Interviewer: The target is a CheW-like domain-containing protein from Marinilactibacillus.

Target sequence: MDKHILFRVGNQIFAIPISSTDRVVHIENLTIIPDMSSYIIGVEDIEGTITPLIDLAERFFAEKITDLNKADTIIVHWKEEKIGLTVNEVLSVETYYENQISDKEGTEKADGIPTSYISAFVQTDDGIVPILDPHLLFNAEQAKELRALLEIEQIQN

Starting minibinder: GLTEEEHEELIEEGARAQIAIRKMIRAGASEEALEEALRRAYRYFRRRFGRRNAANVVKQMRGLEQ

Here is the predicted structure of the unmutated complex.
């Protein structure tokens, strides 16, 4: 069994394992970075660490979150670093057991990561919920962009 | 510091606290009721996870009052 944060992006419900997360925050002092991919909201100083923030509604559905003041940001572990996944709303914390989870990684290998950001699905009483893996969210070019932002933070520290 | 298990508990409990205070705000809870909820949360998290973690959780709960 493993605990998951359930959250809404657009009209879709997703889950992420608590083991992949660091904390849930609100955007407070956003710094906008020009000339970045559309889903990069900017960066924010979170406990002394400059953290890139990703608009998941823009990333998944090309439809930006309209009111960032009402949104939640889930800080997640990514490549030995931390990034923020900004979502429309965090809804609940649920415990899922292995018999509820269908792992698709072995059957849906993609060359690169062009279309799949979902590592598994969980069967719940209210339907099937996709489970995100932060490491599947970005292809090689997109990951390089994020690392550049994270490396600037390391130099400044 | 916290063990991995304790850190995951902090994340779980912090998320639940944020969800709970949001529900109170949406239900129209008074400023006094919200402040009391924040004080109770601070004492709870301080005892279990220390002052720094408690302050961080309460800060995020206050952010929902925007």
């Amino acid at each position: 069994m493993d605990k998951h944060i359930l959250f809404r992006v657009g009209n879709q419900i997703f889950a992420i394992p608590i083991s992949s997360t660091d904390r849930v925050v609100h955007i407070e002092n956003l710094t906008i970075i020009p000339d970045m991919s559309s889903y990069i909201i900017g960066v924010e100083d979170i406990e002394g660490t400059i953290t890139p923030l990703i608009d998941l509604a823009e990333r998944f559905f090309a439809e930006k979150i309209t009111d960032l003041n009402k949104a939640d940001t889930i800080i997640v572990h990514w490549k030995e670093e931390k990034i923020g996944l900004t979502v429309n709303e965090v809804l609940s914390v649920e415990t899922y057991y292995e018999n509820q989870i269908s792992d698709k990684e072995g059957t849906e290998k993609a060359d690169g990561i062009p279309t799949s950001y979902i590592s598994a699905f969980v069967q719940t009483d209210d339907g099937i919920v996709p489970i995100l893996d932060p490491h599947l969210l970005f292809n090689a070019e997109q990951a390089k962009e994020l690392r550049a932002l994270l490396e600037i933070e390391q130099i400044q520290n | 510091g916290l063990t991995e298990e304790e850190h995951e508990e902090l994340i779980e409990e912090g998320a639940r606290a944020q969800i709970a205070i949001r529900k109170m705000i949406r239900a129209g809870a008074s400023e006094e009721a919200l402040e009391e909820a924040l004080r109770r949360a601070y004492r709870y998290f301080r005892r279990r996870f220390g002052r720094r973690n408690a302050a961080n959780v309460v800060k995020q709960m206050r952010g929902l009052e925007q």

All structures and effects discussed here are model predictions, untested by experiment.

What does I11K+L64M+Q66N do to the starting binder?

Designer: Predicted affinity falls sharply. Ile11, in the binder's first helix, rests against target Ile18 and Asp22. Lysine keeps the Ile18 contact and hydrogen-bonds to the target backbone at Ile18 and Thr21, but leaves Asp22, while binder Glu8 loses target Ile18 and Ser19. At the binder's far end, Met64 and Asn66 both settle against target His26. A long, charged side chain may fit position 11 poorly, though the three effects cannot be separated.

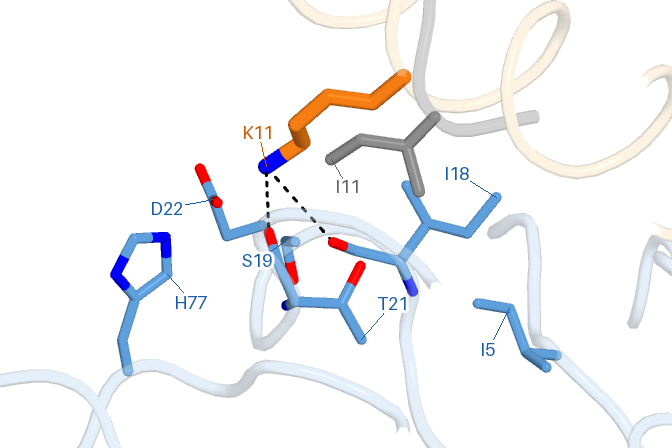
I11K near target Ile18, Thr21 and Asp22, with the old side chain gray, the new one orange and target residues blue. Each close-up shows one of several predicted models, with close polar atoms joined by dashes; the text goes by what most predictions agree on, which may be fewer bonds.

Interviewer: What about H7S+E12Q+R16W?

Designer: There is a large fall in predicted affinity. In the parent, still the starting design, His7 hydrogen-bonds to target Asp22, Glu12 forms a salt bridge with target Lys3, and Arg16 hydrogen-bonds to the backbone of target Val93. The mutant cannot be placed reliably, so disruption of these polar contacts along the first helix is only a plausible explanation.

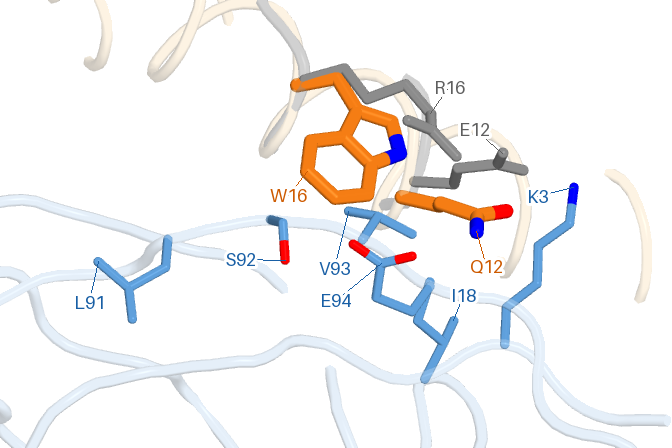
E12Q and R16W overlaid on the parent's pose, near target Lys3, Ile18 and Val93.

Interviewer: How does R16F+R26Y+N56R fare?

Designer: Predicted affinity drops steeply, and no dependable pose emerges. Phenylalanine cannot make binder Arg16's side-chain hydrogen bond, and tyrosine lacks the charge that pairs binder Arg26 with target Glu89. The parent's Asn56, in the third helix, hydrogen-bonds to target Glu47. Arginine could suit that acidic partner, so the substitutions need not all be harmful.

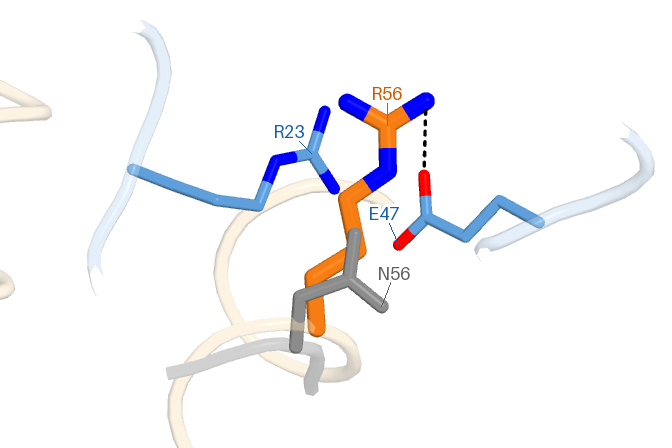
N56R beside target Arg23 and Glu47.

Interviewer: And R16H+N56E+L64V?

Designer: Predicted affinity is essentially unchanged, so the parent stays. Binder His16 still lies against target Val93, without the backbone hydrogen bond. Binder Glu56 puts a negative charge near target Glu47, while Val64 makes firmer contact with target His26 than leucine does. Gains and losses may cancel, or the original hydrogen bonds at positions 16 and 56 may contribute little.

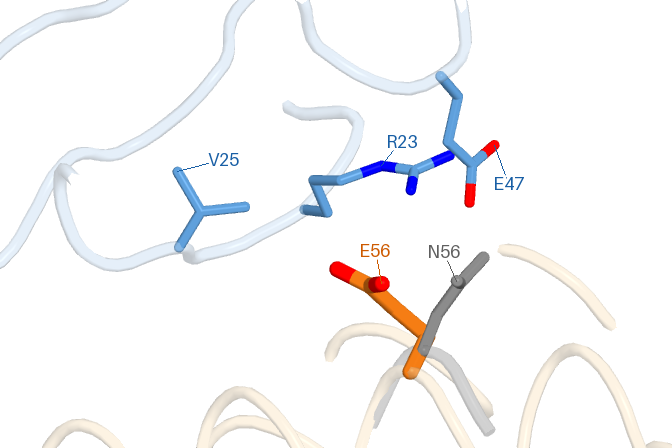
N56E with target Arg23, Val25 and Glu47.

Interviewer: What happens with I11L alone?

Designer: It lowers predicted affinity greatly. Leucine retains target Ile18 and Asp22 and also reaches Thr21 and Arg23, while binder Glu8 loses target Ser19. Those contacts hardly explain so large a fall. Leucine and isoleucine are equal in size but branch at different carbons, which suggests that this site is sensitive to shape.

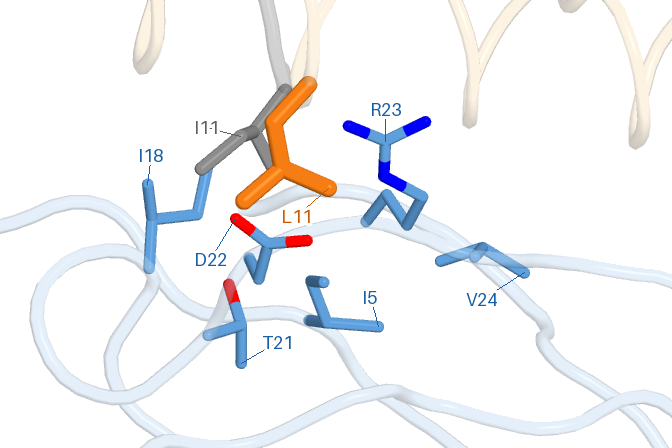
I11L among target Ile18, Thr21, Asp22 and Arg23.

Interviewer: How does E8L+I19F+R26H compare with the parent?

Designer: Its predicted affinity is far lower. All three positions lie on the binder's first helix, where Glu8 touches target Ile18 and Ser19, Ile19 lies along the target strand at Val90, Leu91 and Ser92, and Arg26 pairs with target Glu89. A phenyl ring may be too bulky against that strand, and the shorter, mostly neutral histidine is unlikely to preserve the salt bridge. With the mutant's placement uncertain, both ideas remain inferences.

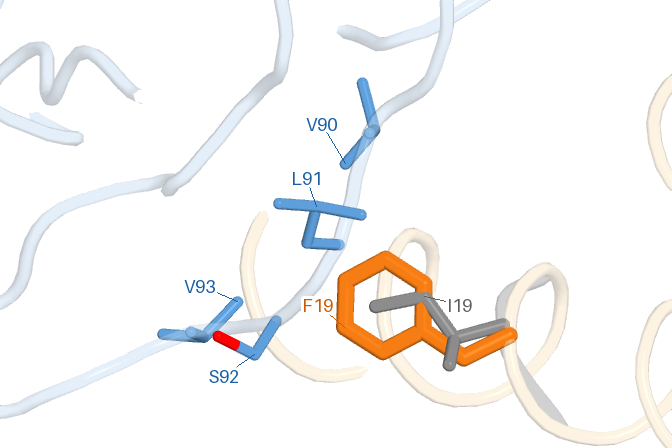
I19F beside target Val90, Leu91, Ser92 and Val93.

Interviewer: What does Q60R do?

Designer: Predicted affinity falls a long way. Gln60, in the binder's third helix, sits against target Val25 and hydrogen-bonds to the backbone of His26. Arginine keeps the Val25 contact but bonds to the backbone of target Val24 instead, and brings its charge close to target Arg23. Repulsion and the displaced hydrogen bond probably make it a poorer fit than neutral glutamine.

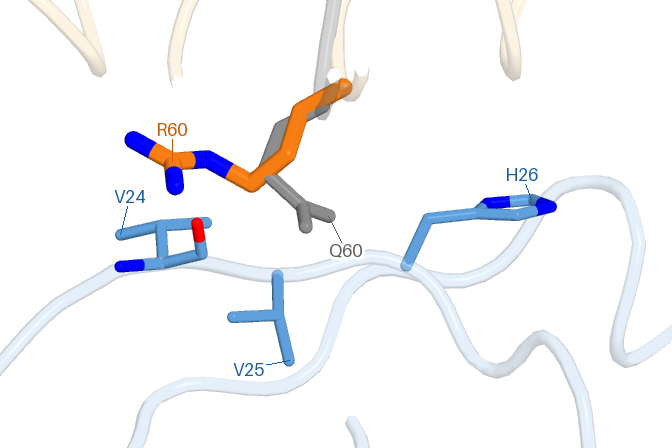
Q60R next to target Val24, Val25 and His26.

Interviewer: What about I11V?

Designer: Predicted affinity rises, and this mutant becomes the parent. Valine keeps isoleucine's contacts with target Ile18 and Asp22 and adds Thr21, although binder Glu12 no longer touches target Ile18. Like isoleucine, valine branches right next to the backbone, but it is one carbon smaller. That compact shape may let the helix sit more comfortably, which would also fit the poor results with leucine and lysine.

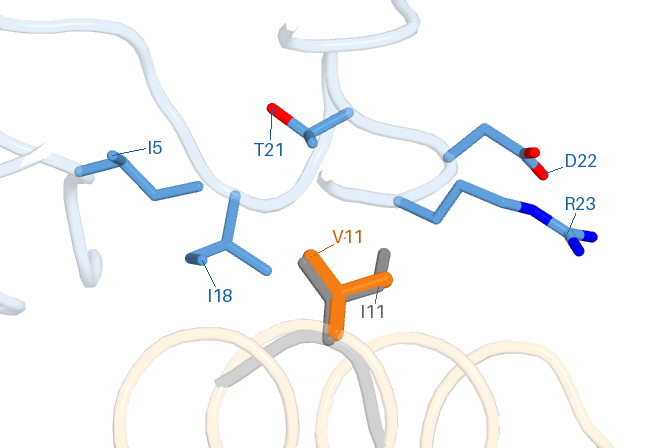
I11V with target Ile18, Thr21 and Asp22.

Interviewer: With Val11 in place, what does E8F do?

Designer: It leaves predicted affinity about where it is, and the parent keeps Glu8. Glutamate and phenylalanine both rest against target Ile18 and Ser19, in a target helix. An aromatic ring might seem a better partner for isoleucine, but it reaches no new residues, and the position appears to accept either chemistry.

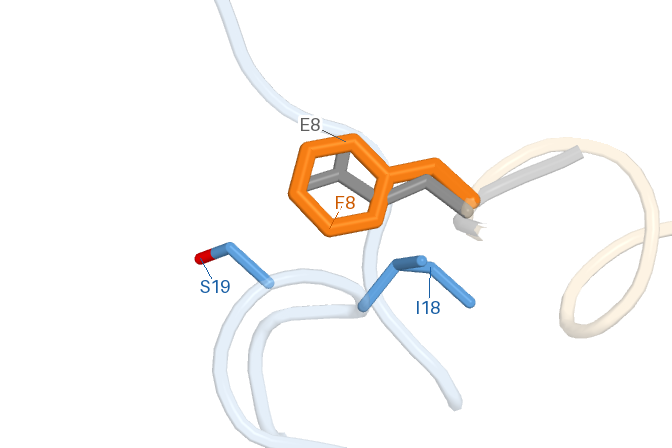
E8F beside target Ile18 and Ser19.

Interviewer: And Q66F?

Designer: Predicted affinity falls. Gln66 is the binder's last residue, in a loop that only grazes target His26, Asn69 and Lys70. Phenylalanine finds no lasting partner on the target. So little contact is lost that the cause is unclear, though a hydrophobic ring left in solvent would have little to offer.

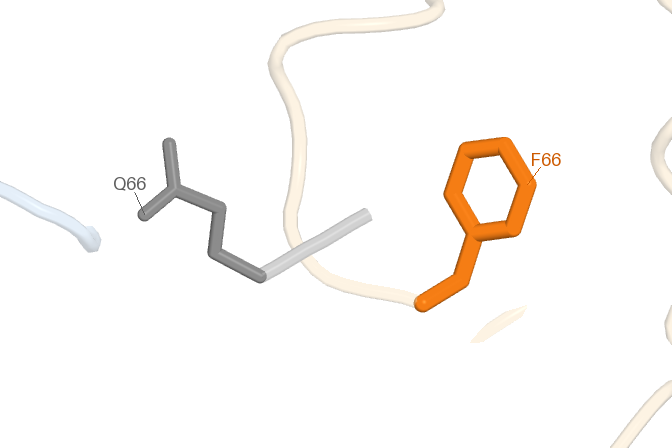
Q66F with the parent overlaid on the mutant's pose, and no target residue near enough to show.

Interviewer: How does I19Q+R26T+Q66D fare?

Designer: The fall in predicted affinity is large, and the mutant has no trustworthy placement. Glutamine puts a polar amide where binder Ile19 meets target Val90, Leu91 and Ser92. Threonine cannot replace binder Arg26's salt bridge with target Glu89, and Asp66 adds a negative charge to the loosely engaged tail. The two helix substitutions seem the likelier causes, but neither is isolated.

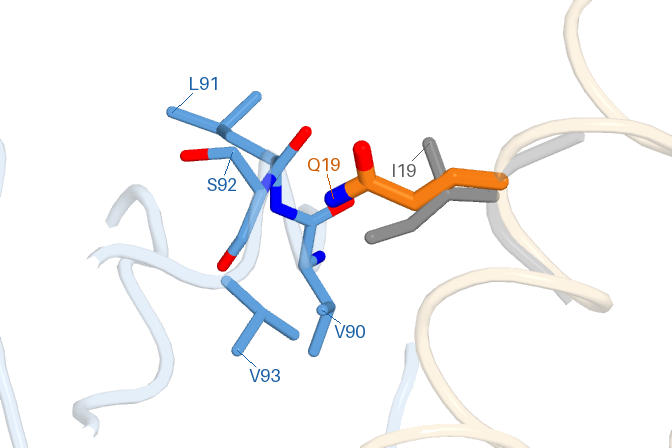
I19Q superimposed on the parent's pose, near target Val90, Leu91 and Ser92.

Interviewer: What happens with V11L+K59A+G63Q?

Designer: Predicted affinity plunges. In the parent, Val11 nestles against target Ile18, Thr21 and Asp22, Lys59 in the third helix forms a salt bridge with target Glu28, and Gly63 just brushes target His26. The mutant's pose is too uncertain to read contacts from. Leucine at position 11 is already unfavorable by itself in the starting design, and removing the lysine's charge may add to the cost.

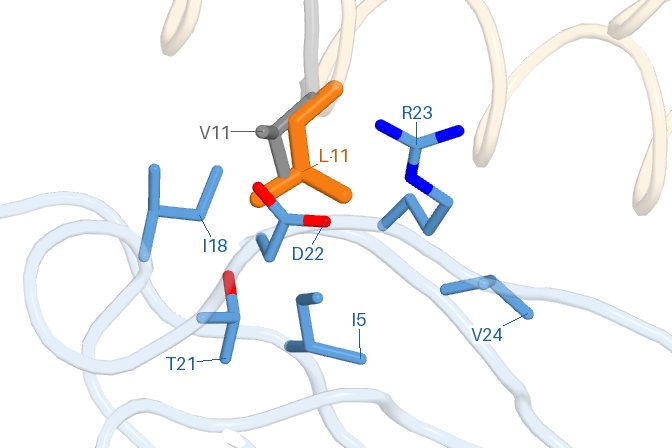
V11L among target Ile18, Thr21, Asp22 and Arg23.

Interviewer: What does A15G do?

Designer: Predicted affinity falls heavily. Ala15, in the binder's first helix, makes only glancing contact with target Ile5, Val24 and Val93, and glycine makes no consistent contact. That small difference does not account for the size of the effect. The methyl group may fill a gap among those hydrophobic residues, and glycine's flexibility may also destabilize the helix that carries much of the interface.

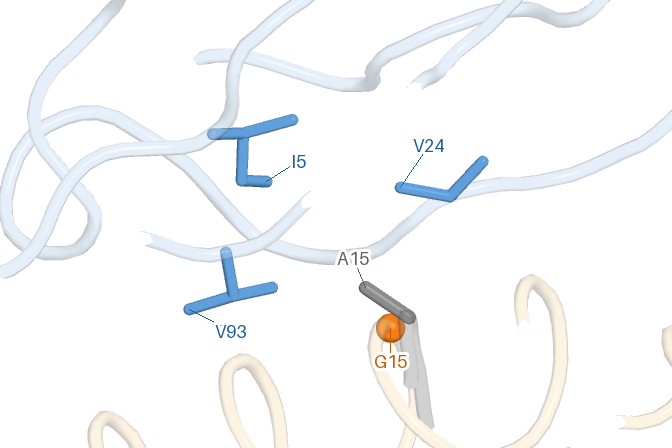
A15G facing target Ile5, Val24 and Val93.

Interviewer: What about E8F+N56R+G63L?

Designer: Predicted affinity goes up, and all three substitutions join Val11 in the new parent. Binder Phe8 keeps the contacts with target Ile18 and Ser19. Arg56 replaces asparagine's hydrogen bond to target Glu47 with a salt bridge and close packing, despite the nearby positive charge of target Arg23. Leu63 lies against target His26 and Glu28, where glycine scarcely reaches His26. Meanwhile, binder His7 loses its hydrogen bond to the backbone of target Asp22.

Since E8F alone changes little, the gain probably comes from the third helix, though positions 56 and 63 cannot be credited separately. N56R also appears in an earlier mutant that fares badly, perhaps because of the accompanying losses of Arg16 and Arg26.

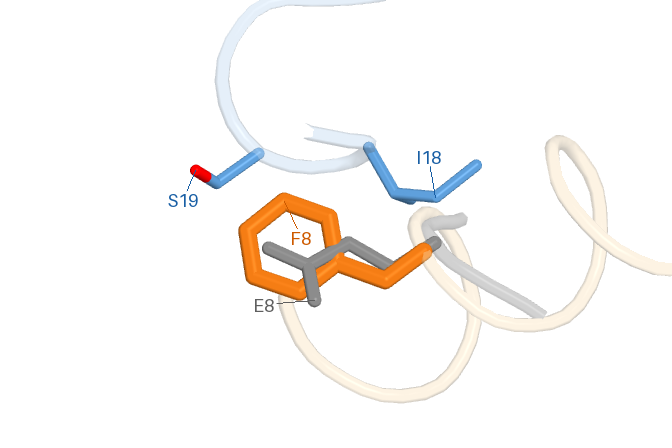
E8F against target Ile18 and Ser19.

Interviewer: How does I19L+R26Y+K59M compare with that parent?

Designer: It has much lower predicted affinity. Binder Leu19 touches target Val90, Leu91 and Ser92, as isoleucine does, but neither Tyr26 nor Met59 keeps hold of the target, so the salt bridges to Glu89 and Glu28 both disappear. Binder Arg22 also trades its contact with target Glu89 for a hydrogen bond to the Val90 backbone. The missing charge pairs are the most likely cause, although leucine's shape could matter too.

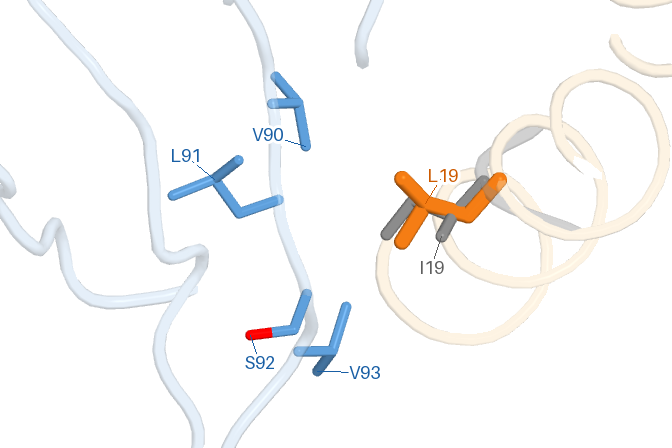
I19L along target Val90, Leu91 and Ser92.

Interviewer: And V11M+K59A+L63I?

Designer: Predicted affinity drops by a wide margin. Binder Met11 keeps target Thr21 and Asp22 and reaches Arg23, but gives up valine's hydrophobic contact with target Ile18. Ala59 loses the salt bridge to target Glu28, while Ile63 preserves leucine's contacts with target His26 and Glu28. That points toward positions 11 and 59, without showing which costs more.

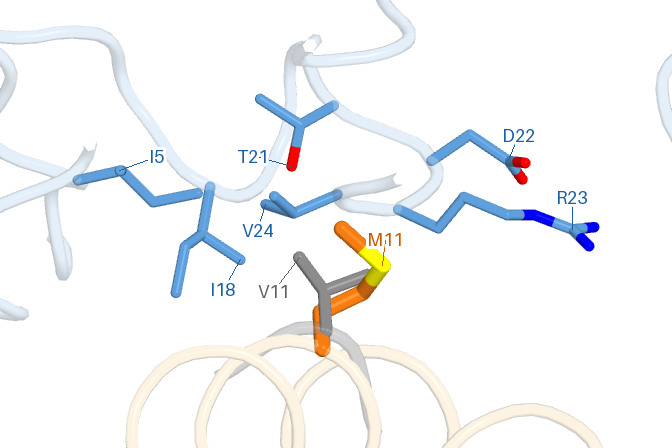
V11M near target Ile18, Thr21, Asp22 and Arg23.

Interviewer: Which design comes out best overall?

Designer: The one carrying E8F+I11V+N56R+G63L. Its predicted affinity is far above that of the starting binder, and its interface is modelled with confidence.

Final sequence: GLTEEEHFELVEEGARAQIAIRKMIRAGASEEALEEALRRAYRYFRRRFGRRNAARVVKQMRLLEQ

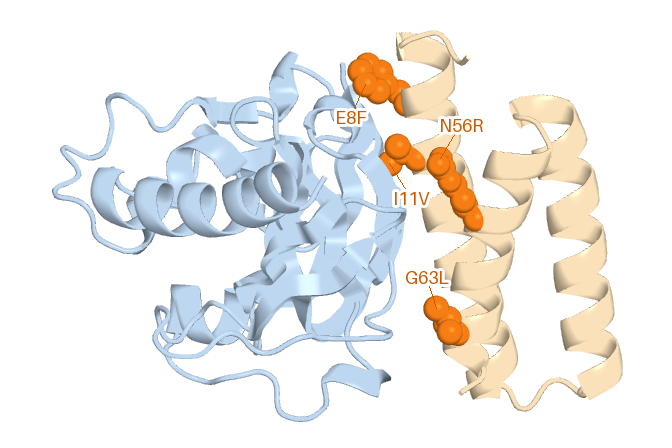
The final complex, with the target pale blue, the binder pale orange and the side chains that differ from the start as orange spheres.

Interviewer: What does this target want from a binder?

Designer: The predictions favor a first helix with compact, closely fitting hydrophobic side chains. The clearest cases are valine at position 11, against target Ile18, Thr21 and Asp22, and alanine at position 15. Binder Ile19, along target Val90 to Ser92, also looks worth keeping, though it is only ever changed in combination. Position 8 accepts glutamate or phenylalanine.

Around these, the predictions favor complementary charges: binder Glu12 with target Lys3, Arg22 with target Asp72, Arg26 with target Glu89, Arg52 and Arg56 with target Glu47, and Lys59 with target Glu28. None of these pairs is isolated by a single substitution, but every mutant lacking Arg26 or Lys59 loses much predicted affinity. The third helix also does well with neutral Gln60 bonding to the backbone of target His26, and with Leu63 covering target His26 and Glu28.

The choices to avoid, on these predictions, are leucine or long side chains at position 11, glycine at 15, arginine at 60 near target Arg23, phenylalanine at the binder's loose end, and substitutions that give up the salt bridges to target Glu28 and Glu89.